Nanobody substitutions against UPF0102 protein GSD1FS_0245 from Bifidobacterium

Target sequence: MDTQNLNQTGIHADELGTLGVEACKARLLADHLDSHELGRLGEQICHAWLIERHWHVLDRNWHCRFGELDIIALTPHGTIAFIEVKTRRSTLYGLPEEAVHASKQVKIRRSAVQWLMSAGKGIRHIGVRFDVIAVTVDKADVRIHHIPEAF

Starting nanobody (both chains are numbered sequentially): QVQLVESGGGLVQAGGSLKVSCAASGRIVRPYSMAWFRQAPGKEREFVSGISQYGNTNYADSVKGRFTISRDNTKNTVSLQMDSLKPEDTAVYYCAALVLLLDDDGDYILYRYWGQGTQVTVSS

A model of the two together, with the target as the first chain:
């Protein structure tokens, strides 16, 4: 029975959508991730990280004519946060690379209105904010830096 | 164009109280929310408190129970009552507004306006 061997060898590919923060870290530390996979896992660890902090994730990778919104979540206090996820490999200086360029900020702010008028219509909230979560991956560690109200 | 002007900052003794106010002037297009941020010397600007167009409020953990945000009876003014002030509350306090604008292309955007800031100094 092949199921026992799969259990002994560990992780199934279909488990990526249900992983907690620590499991996501393990996958992010793999050497062979291309940039697309790195970005996708970076968003996944942010999702898990938010759940641990009692946020309610409302949408992910939401598209409209102006662009994409990475994560849309309700804070525990009732604010809708539009969260830009920035995932990158090791750097000596993380702070300047955590900024969102002005042109991208405009796209995010336009996309947020489209979401609020469509998929987010009727969701009660006390406000709206724009956050950054920076995920930095080096050889031994994954660090998550949340910048509330980044722009 | 919206302009935000803070007032009411100053010097106060620890344990005291101070009220800062923010008046919006110029063209006003439905503020989605108003907020207070602060920046102490050598530190990053941080969120303090916000109030939505419906009156719902939110506070940073460091000020909960001591600060109260309100809108006064005039529609274009927001205030922050700061009680039980501590030296670590010393900062420049910035008013901010998130405004829903209709641009020249007919597309809506949520734009962030910032005030110039008002200094609050809490002496020990």

Every structure and outcome here is a computational prediction, with no assay behind it.

The first candidate is I to Q at position 109, in the binder's CDR3, where the isoleucine packs against the target's R109 and R110. What this substitution produces is far weaker predicted binding. The model cannot place the variant with confidence, perhaps because a polar amide is a poor match for the hydrocarbon stems of those arginines. The starting design remains the parent, the best design so far.

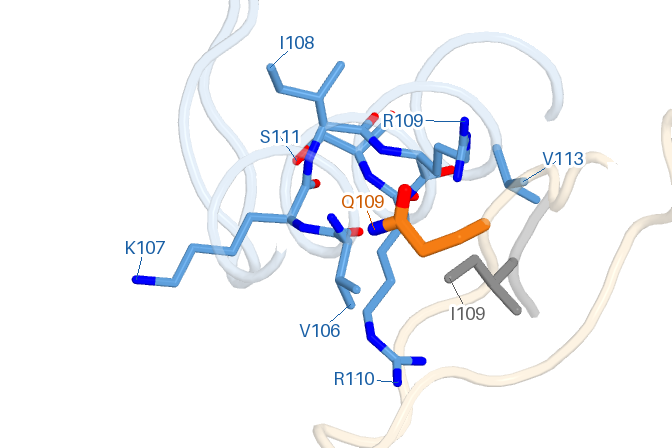
I to Q at position 109, laid onto the parent's pose near target R109 and R110, with the old side chain gray, the new one orange and target residues blue. Dashes in these pictures mark polar contacts in a single prediction; the text follows the consensus of the predictions, so the two can differ.

Next is L to T at position 98, a CDR3 leucine resting on the target's F130. Once threonine is in the sequence, predicted affinity is higher. It packs against target V128 instead, and other contacts shift: the binder's F47 moves from target E149 to H77 and I126, its N56 moves from target I126 to R124, and its S52 loses a hydrogen bond to the target backbone. The smaller side chain may let the nanobody settle better against this strand. This candidate becomes the parent.

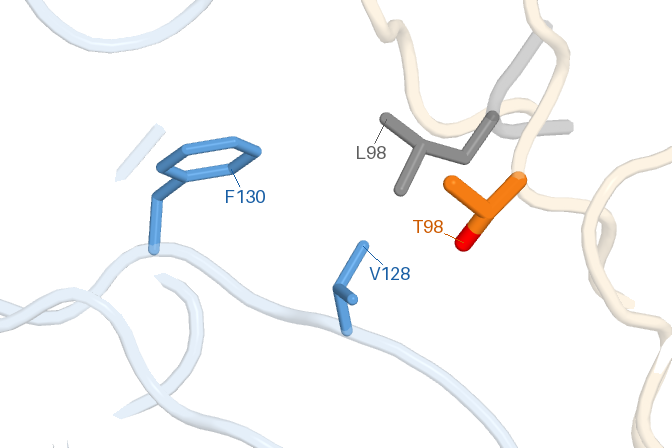
L to T at position 98, with target V128 and F130.

S to V at position 33 alters a CDR1 serine that only grazes the target's I126, G127 and V128. Applied to this binder, it is predicted to be severely detrimental, and no reliable complex emerges. There may be too little room for a branched side chain so close to the target backbone. Serine stays.

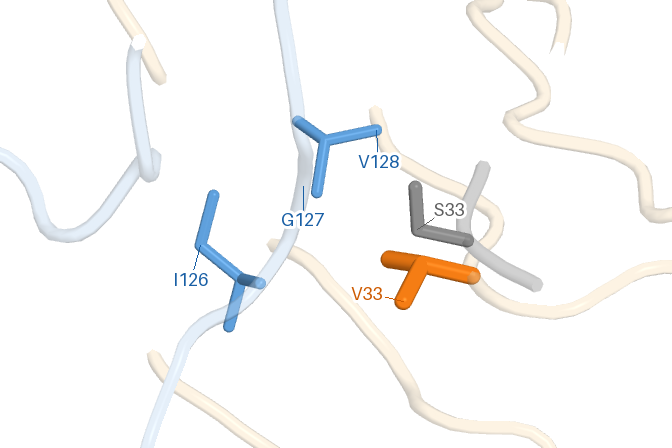
S to V at position 33, with target I126, G127 and V128.

R to N at position 112 replaces a CDR3 arginine that forms a salt bridge with the target's E149. The computed call on this substitution is neutral. Asparagine gives up the salt bridge but hydrogen bonds to the backbone of target V128, so one polar contact plausibly pays for the other. The parent keeps its arginine.

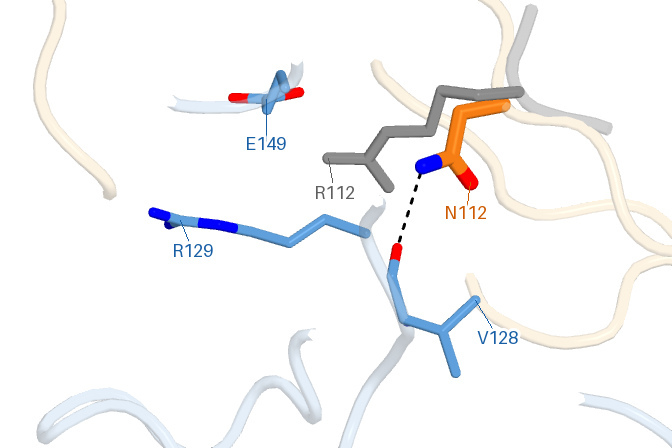
R to N at position 112, with target V128, R129 and E149.

Y to W at position 32 changes a CDR1 tyrosine that both packs against and hydrogen bonds to the target's H125. For this variant, the predicted strength of binding grows. Tryptophan still hydrogen bonds to H125 and also reaches target L116, while the binder's T98 gains a hydrogen bond to the backbone of target V128. The larger ring probably covers more hydrophobic surface while still offering a polar partner. This is the new parent.

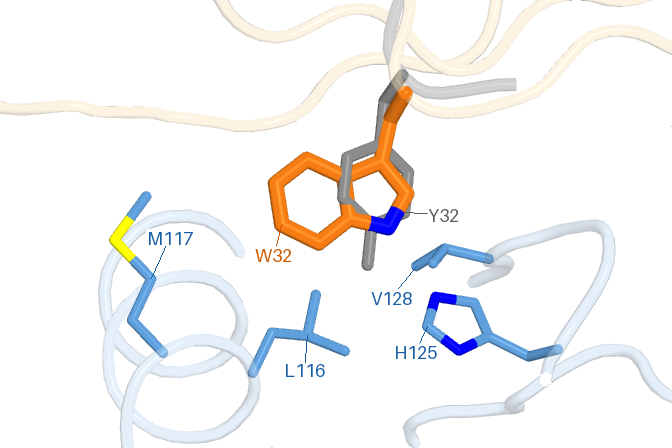
Y to W at position 32, with target L116, M117, H125 and V128.

D to P at position 107 affects a CDR3 aspartate lying against the target's F66. Set against the parent, the variant is predicted to bind far more weakly, and its placement is uncertain. Proline restricts the backbone and removes a charge, and either change could unsettle the loop. Aspartate is retained.

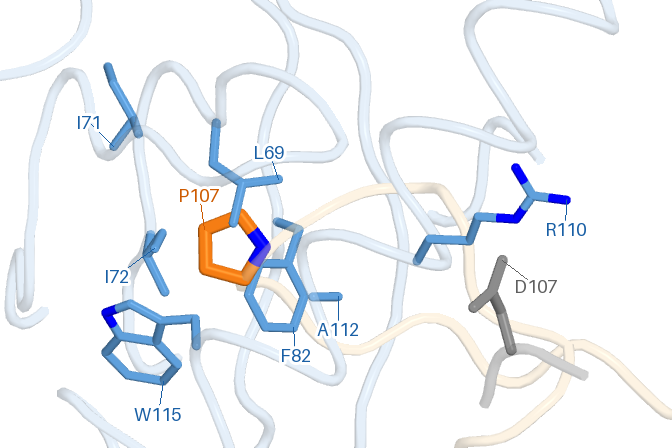
D to P at position 107, laid onto the parent's pose, with target residues including R110, A112 and W115.

L to I at position 100 rearranges a CDR3 side chain that packs on V113 of the target helix. The result is much weaker predicted binding. Isoleucine loses that contact and only brushes target M117, and extra packing by the binder's W32 and L110 does not compensate. The two residues are similarly hydrophobic, so shape is the likely issue. The parent is unchanged.

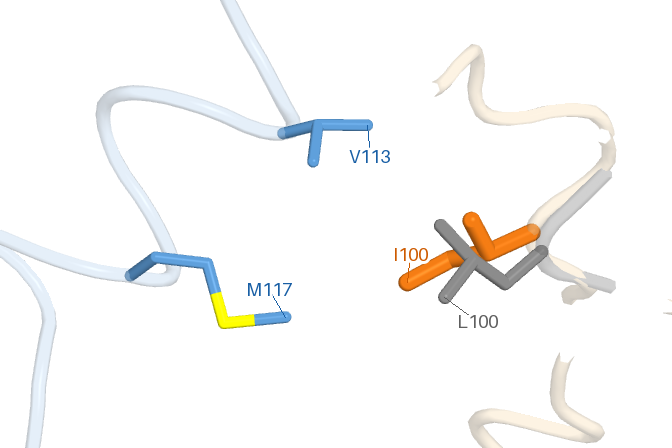
L to I at position 100, with target V113 and M117.

Y to D at position 108 swaps out another CDR3 residue that sits on target V113. With aspartate in place, computed affinity is far lower, and the model finds no convincing arrangement. Losing the ring presumably leaves this hydrophobic spot poorly covered. Tyrosine stays.

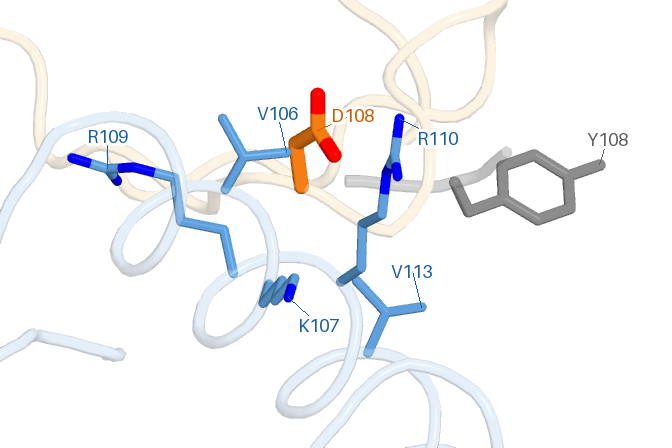
Y to D at position 108, laid onto the parent's pose, with target R109, R110 and V113.

L to Y at position 110 involves a CDR3 leucine that packs on target V113 and makes a backbone hydrogen bond with target R109. The substitution is predicted to be highly detrimental, leaving the binding mode unresolved. Tyrosine could in principle make the same backbone bond, so its longer, rigid, polar-tipped side chain is the more likely problem. Leucine is kept.

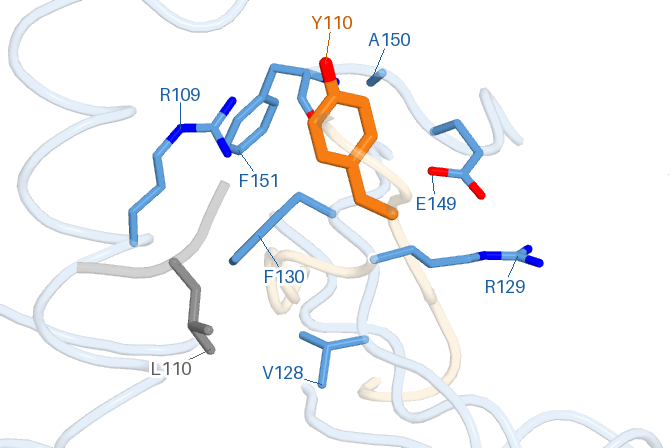
L to Y at position 110, laid onto the parent's pose, with target residues including R109, V128 and F130.

D to K at position 103 reverses the charge of a CDR3 residue that forms a salt bridge with target R110. Here the computed verdict is strongly unfavorable, with no dependable pose. Lysine would turn an attraction into a repulsion beside an arginine-rich helix, which is a reasonable explanation. The parent stands.

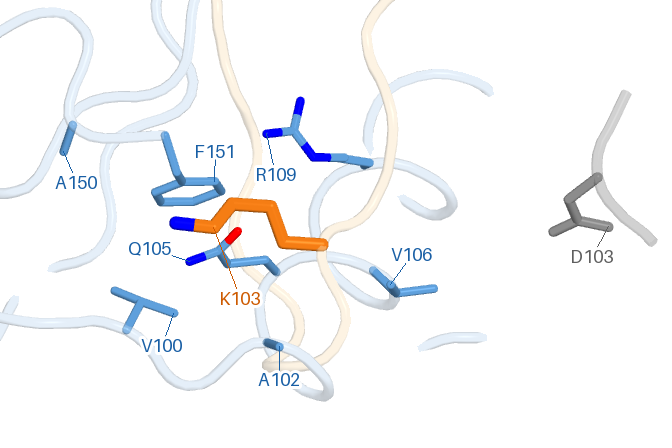
D to K at position 103, laid onto the parent's pose, with target residues including Q105, V106 and R109.

L to F at position 100 returns to the binder leucine that rests on target V113. For this variant, the predicted strength of binding shrinks sharply, and the complex cannot be modelled confidently. Together with the isoleucine result, this suggests a site that fits leucine's particular shape and tolerates neither earlier branching nor a ring. Leucine stays again.

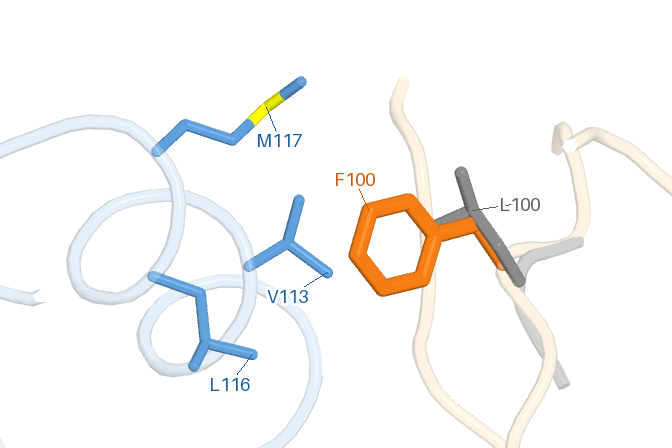
L to F at position 100, with target V113, L116 and M117.

Y to S at position 108 revisits the binder tyrosine that covers target V113. Compared with the parent, the variant is expected to bind far more weakly, and it has no well-defined position on the target. Neutral serine fails as aspartate does, which points to the missing ring more than to charge. Tyrosine is retained.

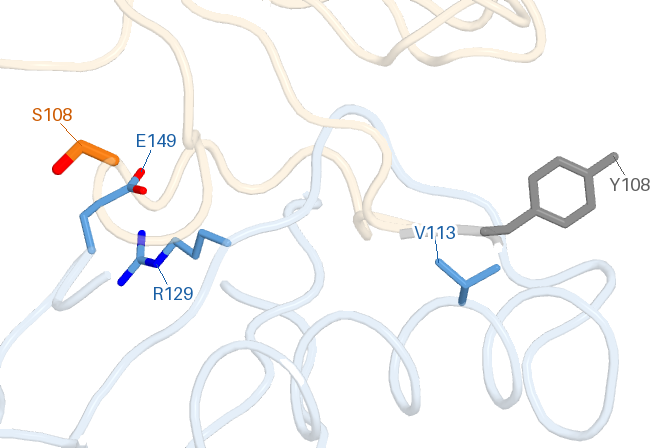
Y to S at position 108, laid onto the parent's pose, with target V113, R129 and E149.

T to Y at position 98 replaces the binder threonine that hydrogen bonds to the backbone of target V128. What this produces is weaker predicted binding. Tyrosine packs across target V128, R129 and F130, and the binder's W32, S52 and Y108 pick up contacts, but the hydrogen bond disappears, as does the packing of binder F47 on target I126. Since threonine also outperforms leucine, a small polar residue seems to suit this strand better than added bulk. Threonine stays.

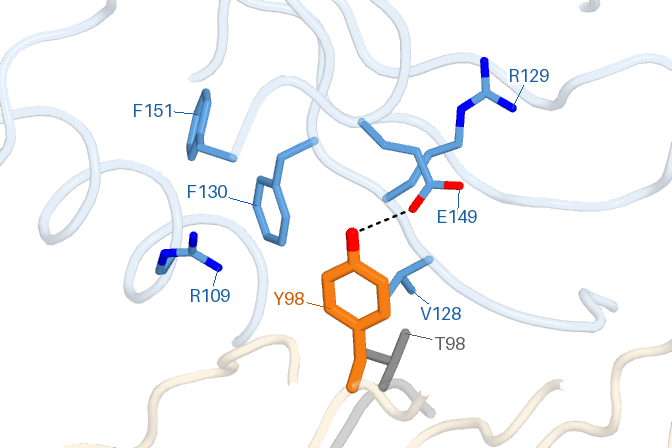
T to Y at position 98, with target residues including V128, R129 and F130.

N to G at position 58 removes a CDR2 side chain that hydrogen bonds to the backbone of target H77 and packs on target I126. Once glycine is in the sequence, predicted affinity is higher. Glycine itself hardly reaches I126, but the binder's S52 now packs against it. The contacts do not fully explain the gain, though the freed space may let CDR2 sit more comfortably. This candidate takes over as the parent.

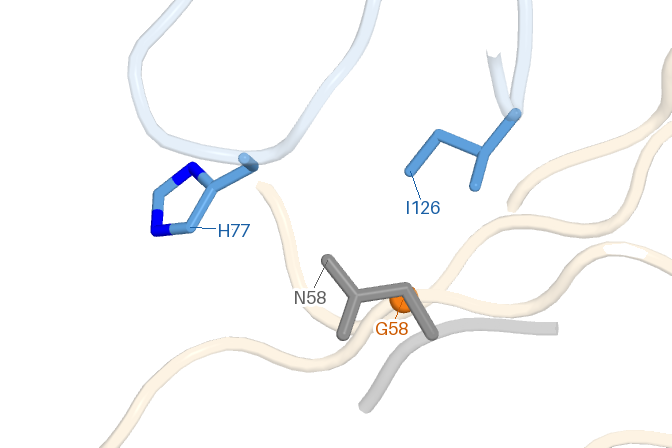
N to G at position 58, with target H77 and I126.

Y to V at position 111 shortens a CDR3 residue that packs against target R109. This substitution is predicted to be very detrimental to binding, and no trustworthy pose is found. An aromatic ring can lie along an arginine side chain, whereas valine is probably too short to do so. It is not carried forward.

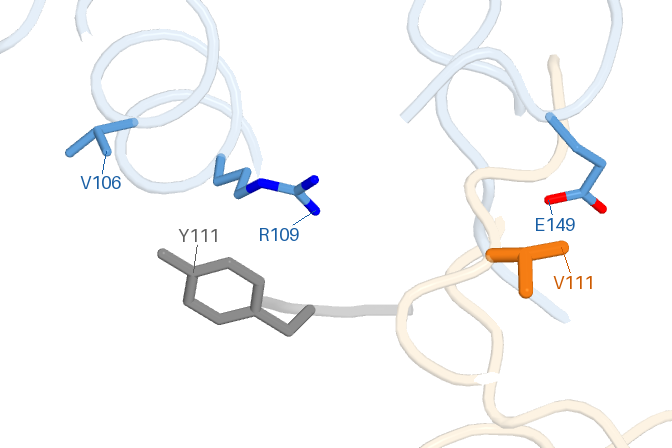
Y to V at position 111, laid onto the parent's pose, with target V106, R109 and E149.

The best design overall carries three substitutions: Y to W at position 32, N to G at position 58 and L to T at position 98. It is predicted to bind far better than the starting nanobody, with a confidently modelled interface.

Final sequence: QVQLVESGGGLVQAGGSLKVSCAASGRIVRPWSMAWFRQAPGKEREFVSGISQYGNTGYADSVKGRFTISRDNTKNTVSLQMDSLKPEDTAVYYCAATVLLLDDDGDYILYRYWGQGTQVTVSS

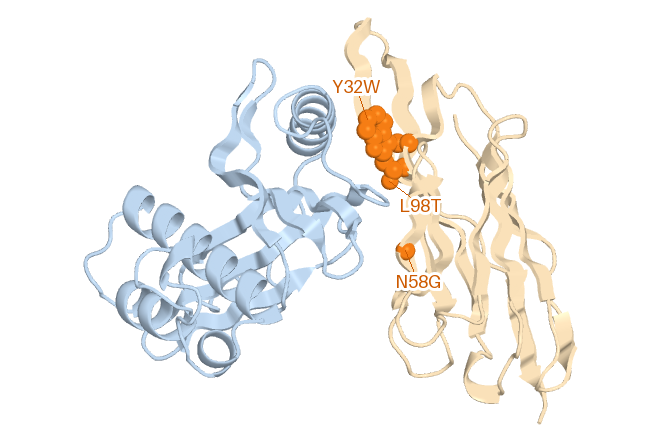
The whole final complex, with the target pale blue, the binder pale orange and the side chains that differ from the start as orange spheres.

Against the target helix bearing R109, R110 and V113, the predictions favor a closely fitted CDR3. That means leucines at binder positions 100 and 110 and a tyrosine at 108 around target V113, plus isoleucine at 109 and tyrosine at 111 against the arginines. Binder D103 supplies a negative charge for target R110, joined in the final model by D105, and binder D107 lies on target F66. The changes to avoid here are reshaping the leucines, shrinking the tyrosines, making 109 polar, putting a positive charge at 103 or placing proline at 107.

Along the target stretch from H125 to F130, the predictions favor small binder residues: serine over valine at 33, glycine over asparagine at 58, and threonine over leucine or tyrosine at 98, where it can hydrogen bond to the target backbone. Added bulk is favored at binder position 32, where tryptophan reaches target L116, M117 and V128 while hydrogen bonding to H125. Binder position 112 appears more forgiving, since its salt bridge to target E149 can be traded for another polar contact with little predicted change.